Q: The target is a STAS domain-containing protein from Rhodobacterales.

Target sequence: MPDIHFHALGPGRARSGEDPLIPFLIGARHAPVTISARDVPRLDAHRLQVLLVAQRQWAADGAEFRLTDLSPGFRDGLERLGLDGDHFDGEVQA

Starting nanobody, numbered sequentially: DVQLQASGGGSVQAGGSLRLSCVASQNIDSFDVMGWYRQVPGSQRERVALILLGVTIYAGSVEGRFTISRDNAKNSIYLQMNNLKPEDSAVYYCRATDDLSYWGQGTQVTVSS

None of these binders has been made or assayed, so all structures and binding effects are predictions.

The first design is Leu52→Ser, in the binder's CDR2, where the leucine rests against the target's helical residues Leu48 and Gln49. What happens?

A: The substitution is predicted to be severely damaging, with no reliable binding pose. Small, polar serine probably leaves a hydrophobic patch uncovered. The starting design remains the running best.

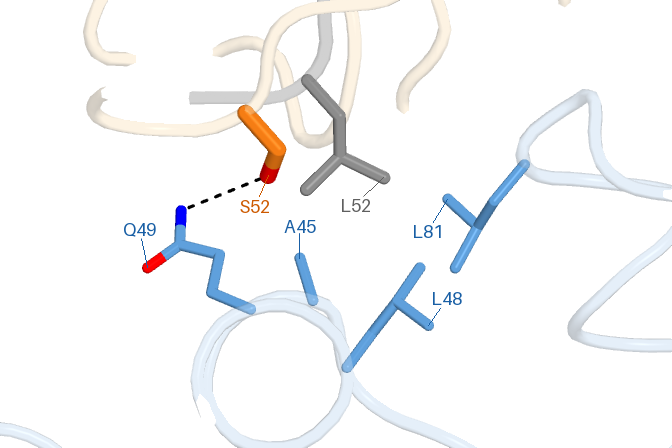
Leu52→Ser near target Leu48 and Gln49, with the old side chain gray, the new one orange and target residues blue. In every panel, a dashed line is a polar contact in that particular model; the text counts only contacts that most of the models share.

Q: What about Leu52→Phe at that same spot, together with Thr56→Gly? The binder's Thr56, also in CDR2, makes a backbone hydrogen bond to target Arg56.

A: This pair is predicted to be highly damaging, and the complex cannot be placed with confidence. The ring may be too bulky, or glycine may loosen the loop.

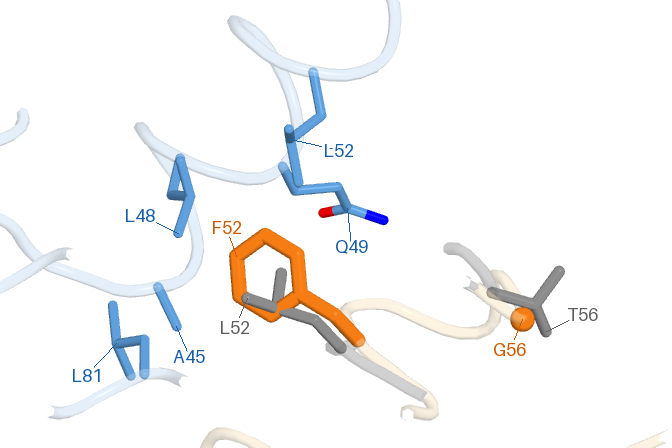
Leu52→Phe and Thr56→Gly, laid onto the earlier pose near target Leu48, Gln49 and Leu52.

Q: And Leu52→Tyr with Thr97→Glu? The leucine meets target Leu48 and Gln49, while Thr97, in CDR3, lies against target Arg80.

A: The predicted effect is very damaging, leaving no dependable pose. Glutamate might have paired with the arginine, but any such benefit fails to rescue the design. A second aromatic at binder position 52 hints at limited room, though neither ring is tested alone.

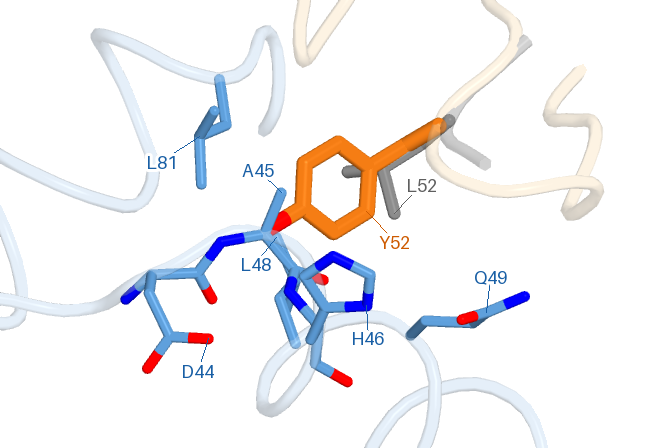
Leu52→Tyr, laid onto the earlier pose near target Ala45, Leu48 and Gln49.

Q: How do Val33→Leu and Val55→Met fare? Val33, in CDR1, touches target Leu81, and Val55, in CDR2, touches the target's Leu52.

A: Together they are predicted to be strongly damaging, and the binding arrangement becomes uncertain. Both stay hydrophobic but grow longer, so crowding at either site is plausible.

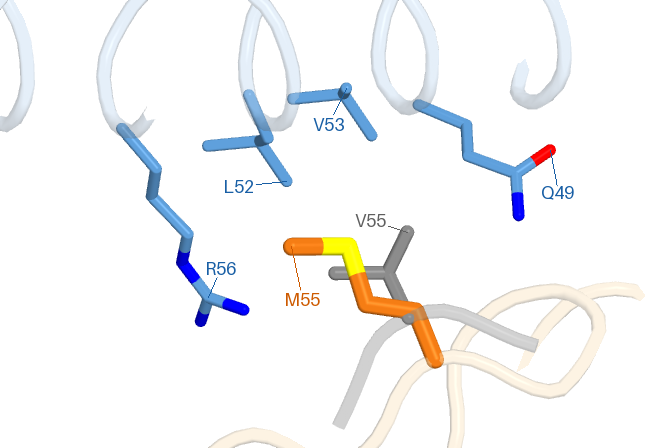
Val55→Met beside target Gln49, Leu52, Val53 and Arg56.

Q: What does Ile57→Val do? This CDR2 isoleucine sits against Leu83 in a target loop.

A: It is predicted to be advantageous, and this design becomes the running best. Valine keeps the Leu83 contact with one carbon fewer. It may fit more comfortably, but the contacts alone do not explain the gain.

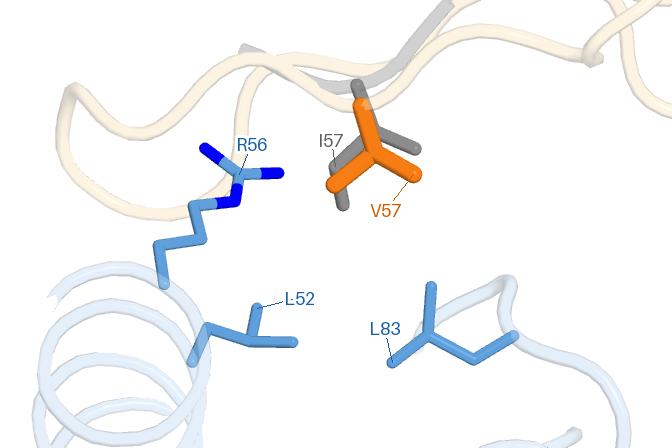
Ile57→Val beside target Leu52, Arg56 and Leu83.

Q: With Val57 carried forward, what of Asp32→Leu and Asp99→Pro? Asp32, in CDR1, touches target Ala45, and Asp99, in CDR3, forms a salt bridge with target Arg42.

A: The combination is predicted to be severely damaging, with no trustworthy pose. Proline cannot form the salt bridge and restricts the backbone, while leucine replaces another charge with a hydrophobic group. Either could be responsible.

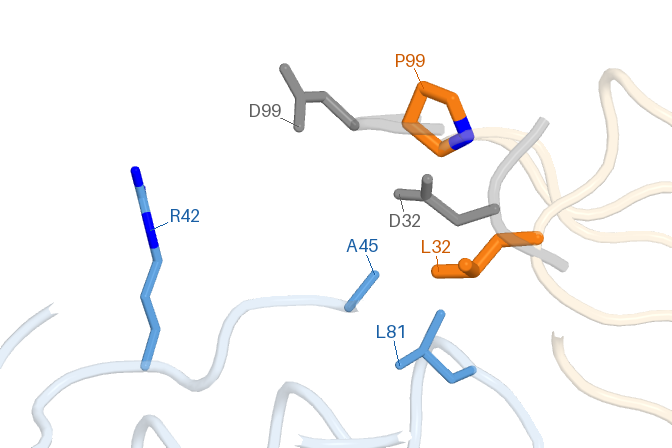
Asp32→Leu and Asp99→Pro near target Arg42, Ala45 and Leu81.

Q: Consider Leu53→Gln with Val57→Trp. Leu53, in CDR2, covers target Ala45, His46 and Gln49, and its backbone hydrogen-bonds to Gln49. Val57 touches target Leu83.

A: A heavily damaging effect is predicted, and no convincing complex emerges. Glutamine puts a polar group on a packing surface, and tryptophan may overfill a site that suits little valine.

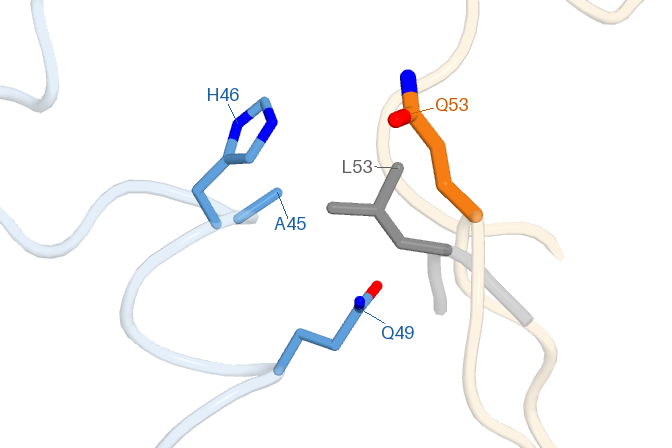
Leu53→Gln beside target Ala45, His46 and Gln49.

Q: What about Val55→Ala and Thr97→Gly? In the running best, Val55 contacts the target's Gln49 and Leu52, while Thr97 only grazes target Arg80.

A: These are predicted to be very damaging, leaving the pose unresolved. Alanine probably gives up packing against the helix, and glycine may make CDR3 too flexible.

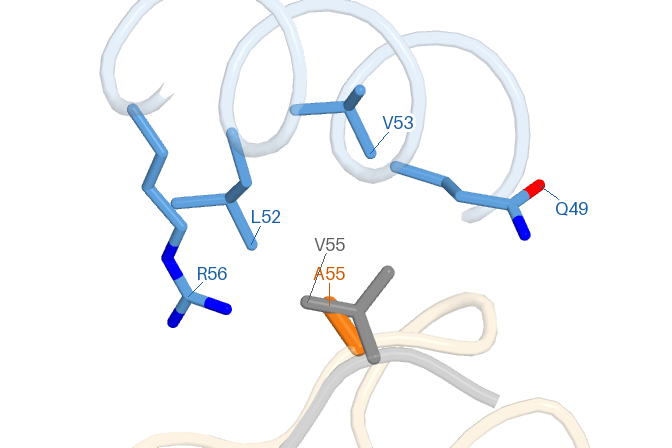
Val55→Ala, laid onto the earlier pose near target Gln49, Leu52 and Val53.

Q: How does Asp99→Gln do alone, at the salt bridge to target Arg42?

A: It is predicted to be damaging, though less so than the earlier setbacks. Glutamine still reaches Arg42, through a hydrogen bond. A neutral amide lacks the charge attraction, which likely explains the loss.

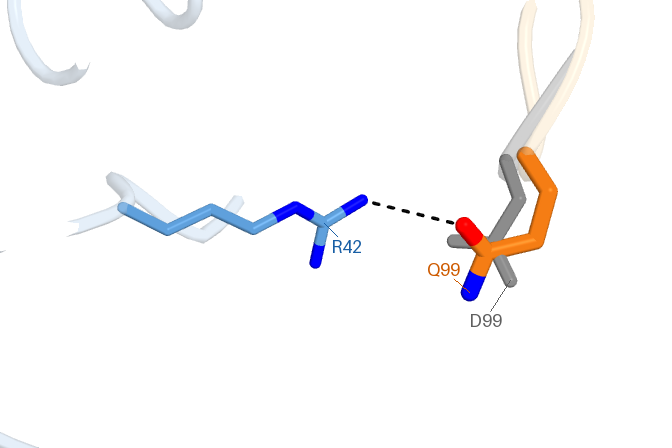
Asp99→Gln beside target Arg42.

Q: And Leu53→Val with Thr56→Leu? Leu53 spans target Ala45, His46 and Gln49, and Thr56 has its backbone bond to target Arg56.

A: The pair is predicted to be strongly damaging, without a credible pose. Valine may be too short to cover that stretch of helix. Leucine could keep a backbone bond in principle, but might disturb the loop.

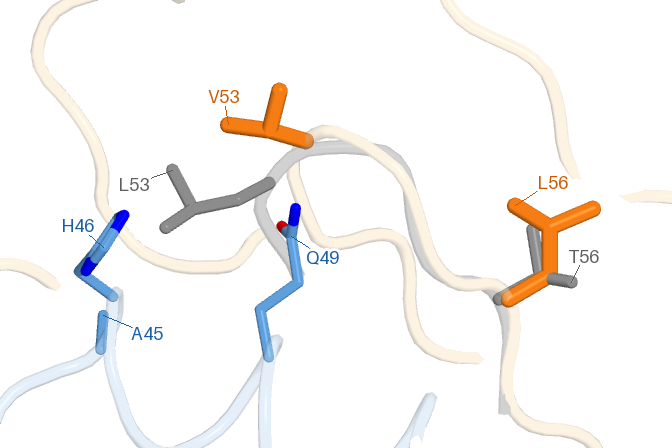
Leu53→Val and Thr56→Leu, with target Ala45, His46 and Gln49.

Q: What happens with Leu52→Ile and Leu53→Ile? The first leucine touches target Leu48 and Gln49. The second touches Ala45, His46 and Gln49, with a backbone bond to Gln49.

A: This design is predicted to be advantageous and takes over as the running best. Ile52 now contacts target Leu48 and Leu83, linking helix and loop. Ile53 keeps its three packing partners, while the backbone bond to Gln49 passes to the binder's Gly54. Earlier branching at the same size seems to improve the fit, though the credit cannot be divided.

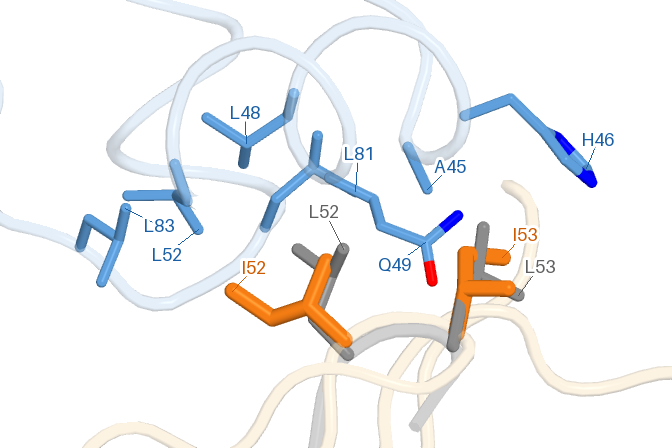
Leu52→Ile and Leu53→Ile among target Ala45, His46, Leu48, Gln49 and Leu83.

Q: With both isoleucines in place, what does Arg95→Glu do? This CDR3 arginine hydrogen-bonds to the backbone of target Arg80.

A: The charge reversal is predicted to be severely damaging. Glutamate makes no lasting contact with the target. It cannot donate a hydrogen bond to a backbone carbonyl, and its charge probably suits that surface poorly.

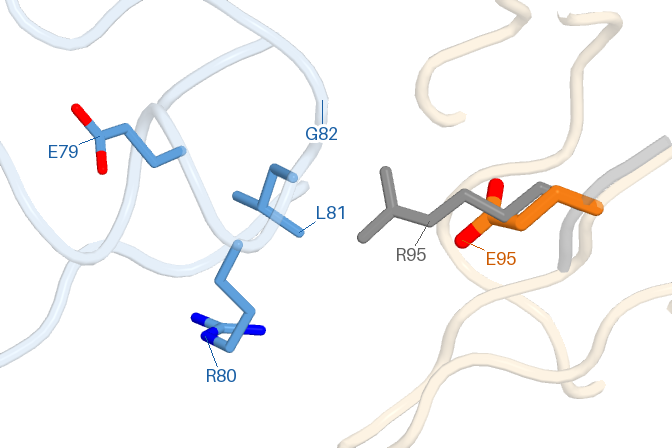
Arg95→Glu near target Glu79, Arg80, Leu81 and Gly82.

Q: What about Ile53→Thr and Val55→Phe? Ile53 lies on target Ala45, His46 and Gln49, and Val55 on the target's Gln49 and Leu52.

A: The prediction is a highly damaging result. Threonine hydrogen-bonds to Gln49 but loses the packing, while phenylalanine spreads across target Leu52, Val53 and Arg56. The new contacts apparently cannot replace isoleucine's coverage, although the ring may carry its own cost.

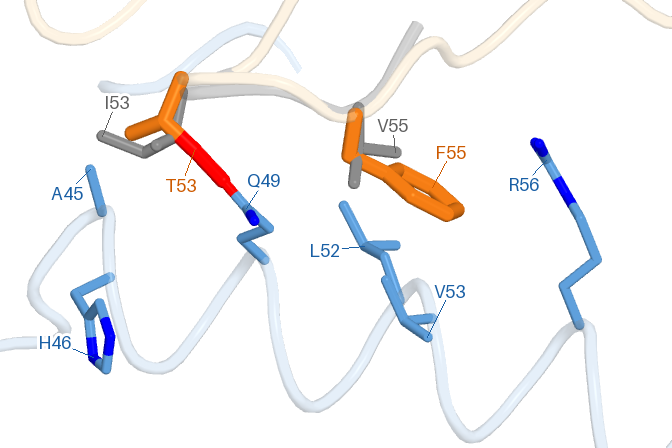
Ile53→Thr and Val55→Phe along target Ala45, His46, Gln49, Leu52, Val53 and Arg56.

Q: And Ile53→Ala by itself, against the same Ala45, His46 and Gln49?

A: Even alone, it is predicted to be very damaging. Alanine touches Ala45 and Gln49 but no longer reaches His46, and the backbone bond to Gln49 shifts from binder Gly54 back to position 53. This suggests that the site needs a substantial hydrophobic side chain.

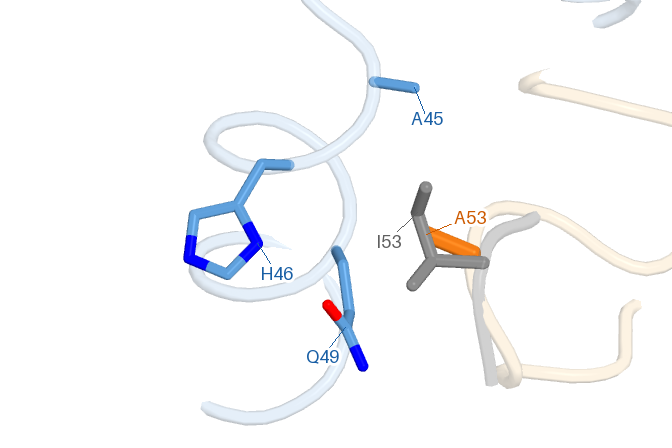
Ile53→Ala beside target Ala45, His46 and Gln49.

Q: How do Gly54→Arg and Thr97→Ile fare? Gly54, in CDR2, holds the backbone bond to target Gln49, and Thr97 just brushes target Arg80.

A: They are predicted to be advantageous, giving a new running best. Arg54 preserves the backbone bond, and Ile97 settles against target Leu81. That added hydrophobic contact is a plausible reason, but arginine may contribute too.

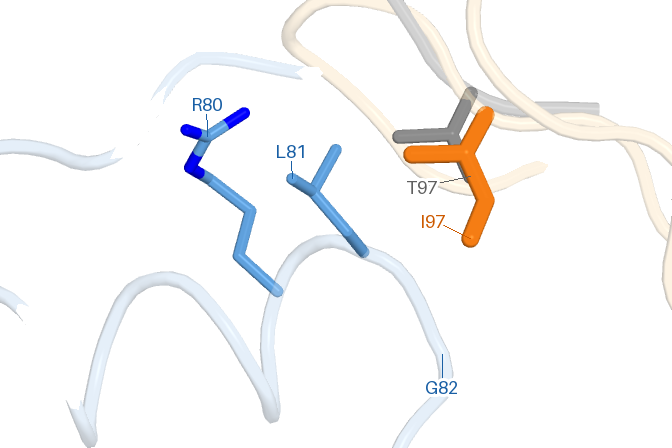
Thr97→Ile beside target Arg80, Leu81 and Gly82.

Q: Building on that design, what of Arg54→Tyr and Arg95→Phe? Arg54 bonds to target Gln49 through its backbone, and Arg95 now has only a faint contact with target Gly82.

A: This pair is predicted to be heavily damaging. Tyrosine loses the bond and scarcely meets Gln49, and phenylalanine finds no consistent partner. The lost bond, the removal of two positive charges, or both may be to blame.

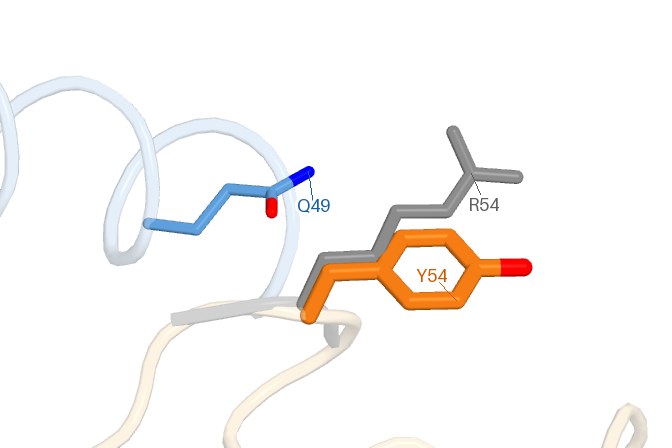
Arg54→Tyr beside target Gln49.

Q: What does Val55→Leu do, where valine touches the target's Gln49 and Leu52?

A: It is predicted to be tolerated, with essentially no change, so the running best keeps valine. Leucine retains both contacts, reaches target Val53 and Arg56, and adds a backbone bond to Gln49. There appears to be room here, but the extra contacts bring no predicted gain.

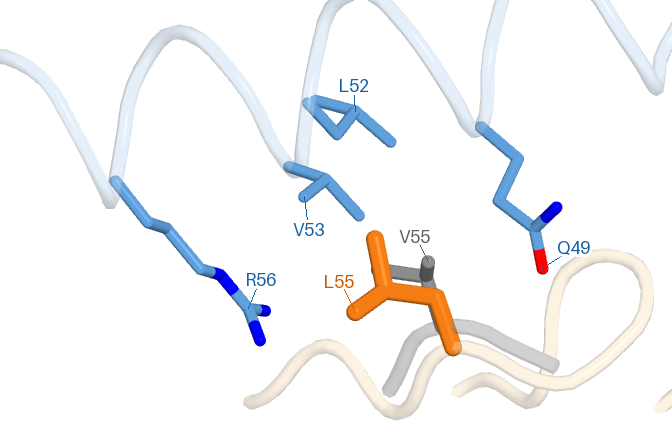
Val55→Leu beside target Gln49, Leu52, Val53 and Arg56.

Q: And Ile52→Leu with Ile53→Leu, restoring the original residues? Ile52 touches target Leu48 and Leu83, and Ile53 touches Ala45, His46 and Gln49.

A: The reversal is predicted to be damaging. The binder's Leu52 trades Leu83 for Gln49, and Leu53 makes a backbone bond to Gln49 but loses the packing. This supports the idea that the isoleucine pair has the better shape.

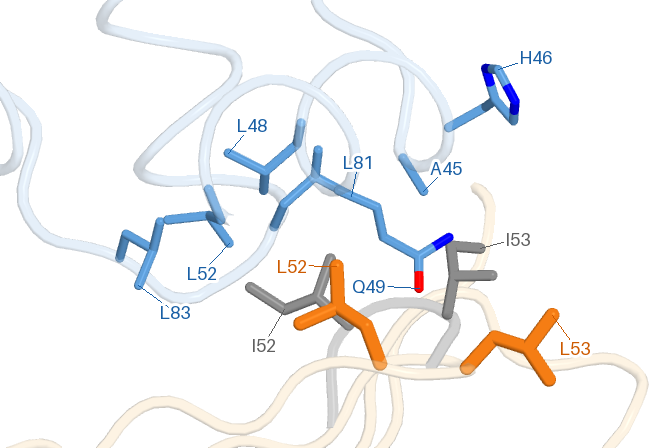
Ile52→Leu and Ile53→Leu among target Ala45, His46, Leu48, Gln49 and Leu83.

Q: Which design is best overall?

A: The one carrying Leu52→Ile, Leu53→Ile, Gly54→Arg, Ile57→Val and Thr97→Ile. It is predicted to bind far better than the starting design, with a confidently modelled interface.

Final sequence: DVQLQASGGGSVQAGGSLRLSCVASQNIDSFDVMGWYRQVPGSQRERVALIIIRVTVYAGSVEGRFTISRDNAKNSIYLQMNNLKPEDSAVYYCRAIDDLSYWGQGTQVTVSS

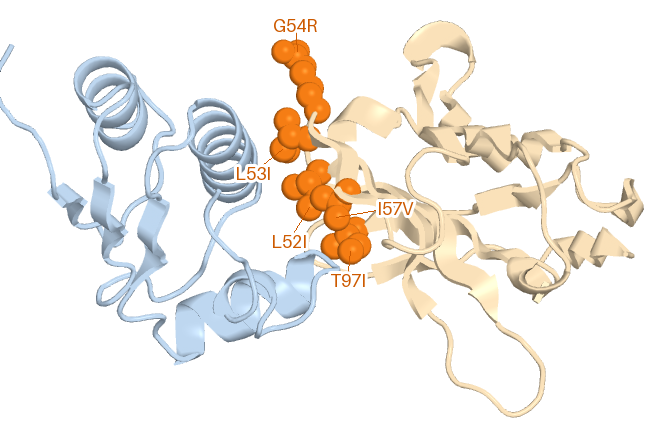
The final complex, with the target pale blue, the binder pale orange and side chains that differ from the start as orange spheres.

Q: What does this target want from a binder?

A: The predictions favor medium-sized aliphatic side chains against the target helix from Ala45 to Arg56 and the nearby Leu81 and Leu83. On the binder, that means isoleucines at 52 and 53, valine or leucine at 55, and valine at 57. Val33 and Ile97, the latter introduced alongside Arg54, cover target Leu81.

Polar contacts complete the modelled interface. The backbones of binder Arg54 and Thr56 bond to target Gln49 and Arg56. In the binder's framework, Tyr37 and Arg47 bond to the backbone of target Gly82, and Arg47 pairs with target Asp84, though neither binder residue is varied here. The predictions also favor keeping the binder's Arg95 and Asp99, even though neither is a prominent contact in the final model.

They argue against serine at binder position 52, alanine at 53 and glutamate at 95. Aromatics in CDR2, and new glycines or prolines in the binding loops, also look risky, although they appear only in paired substitutions. Above all, the predictions favor a close hydrophobic fit over simply adding bulk or contacts.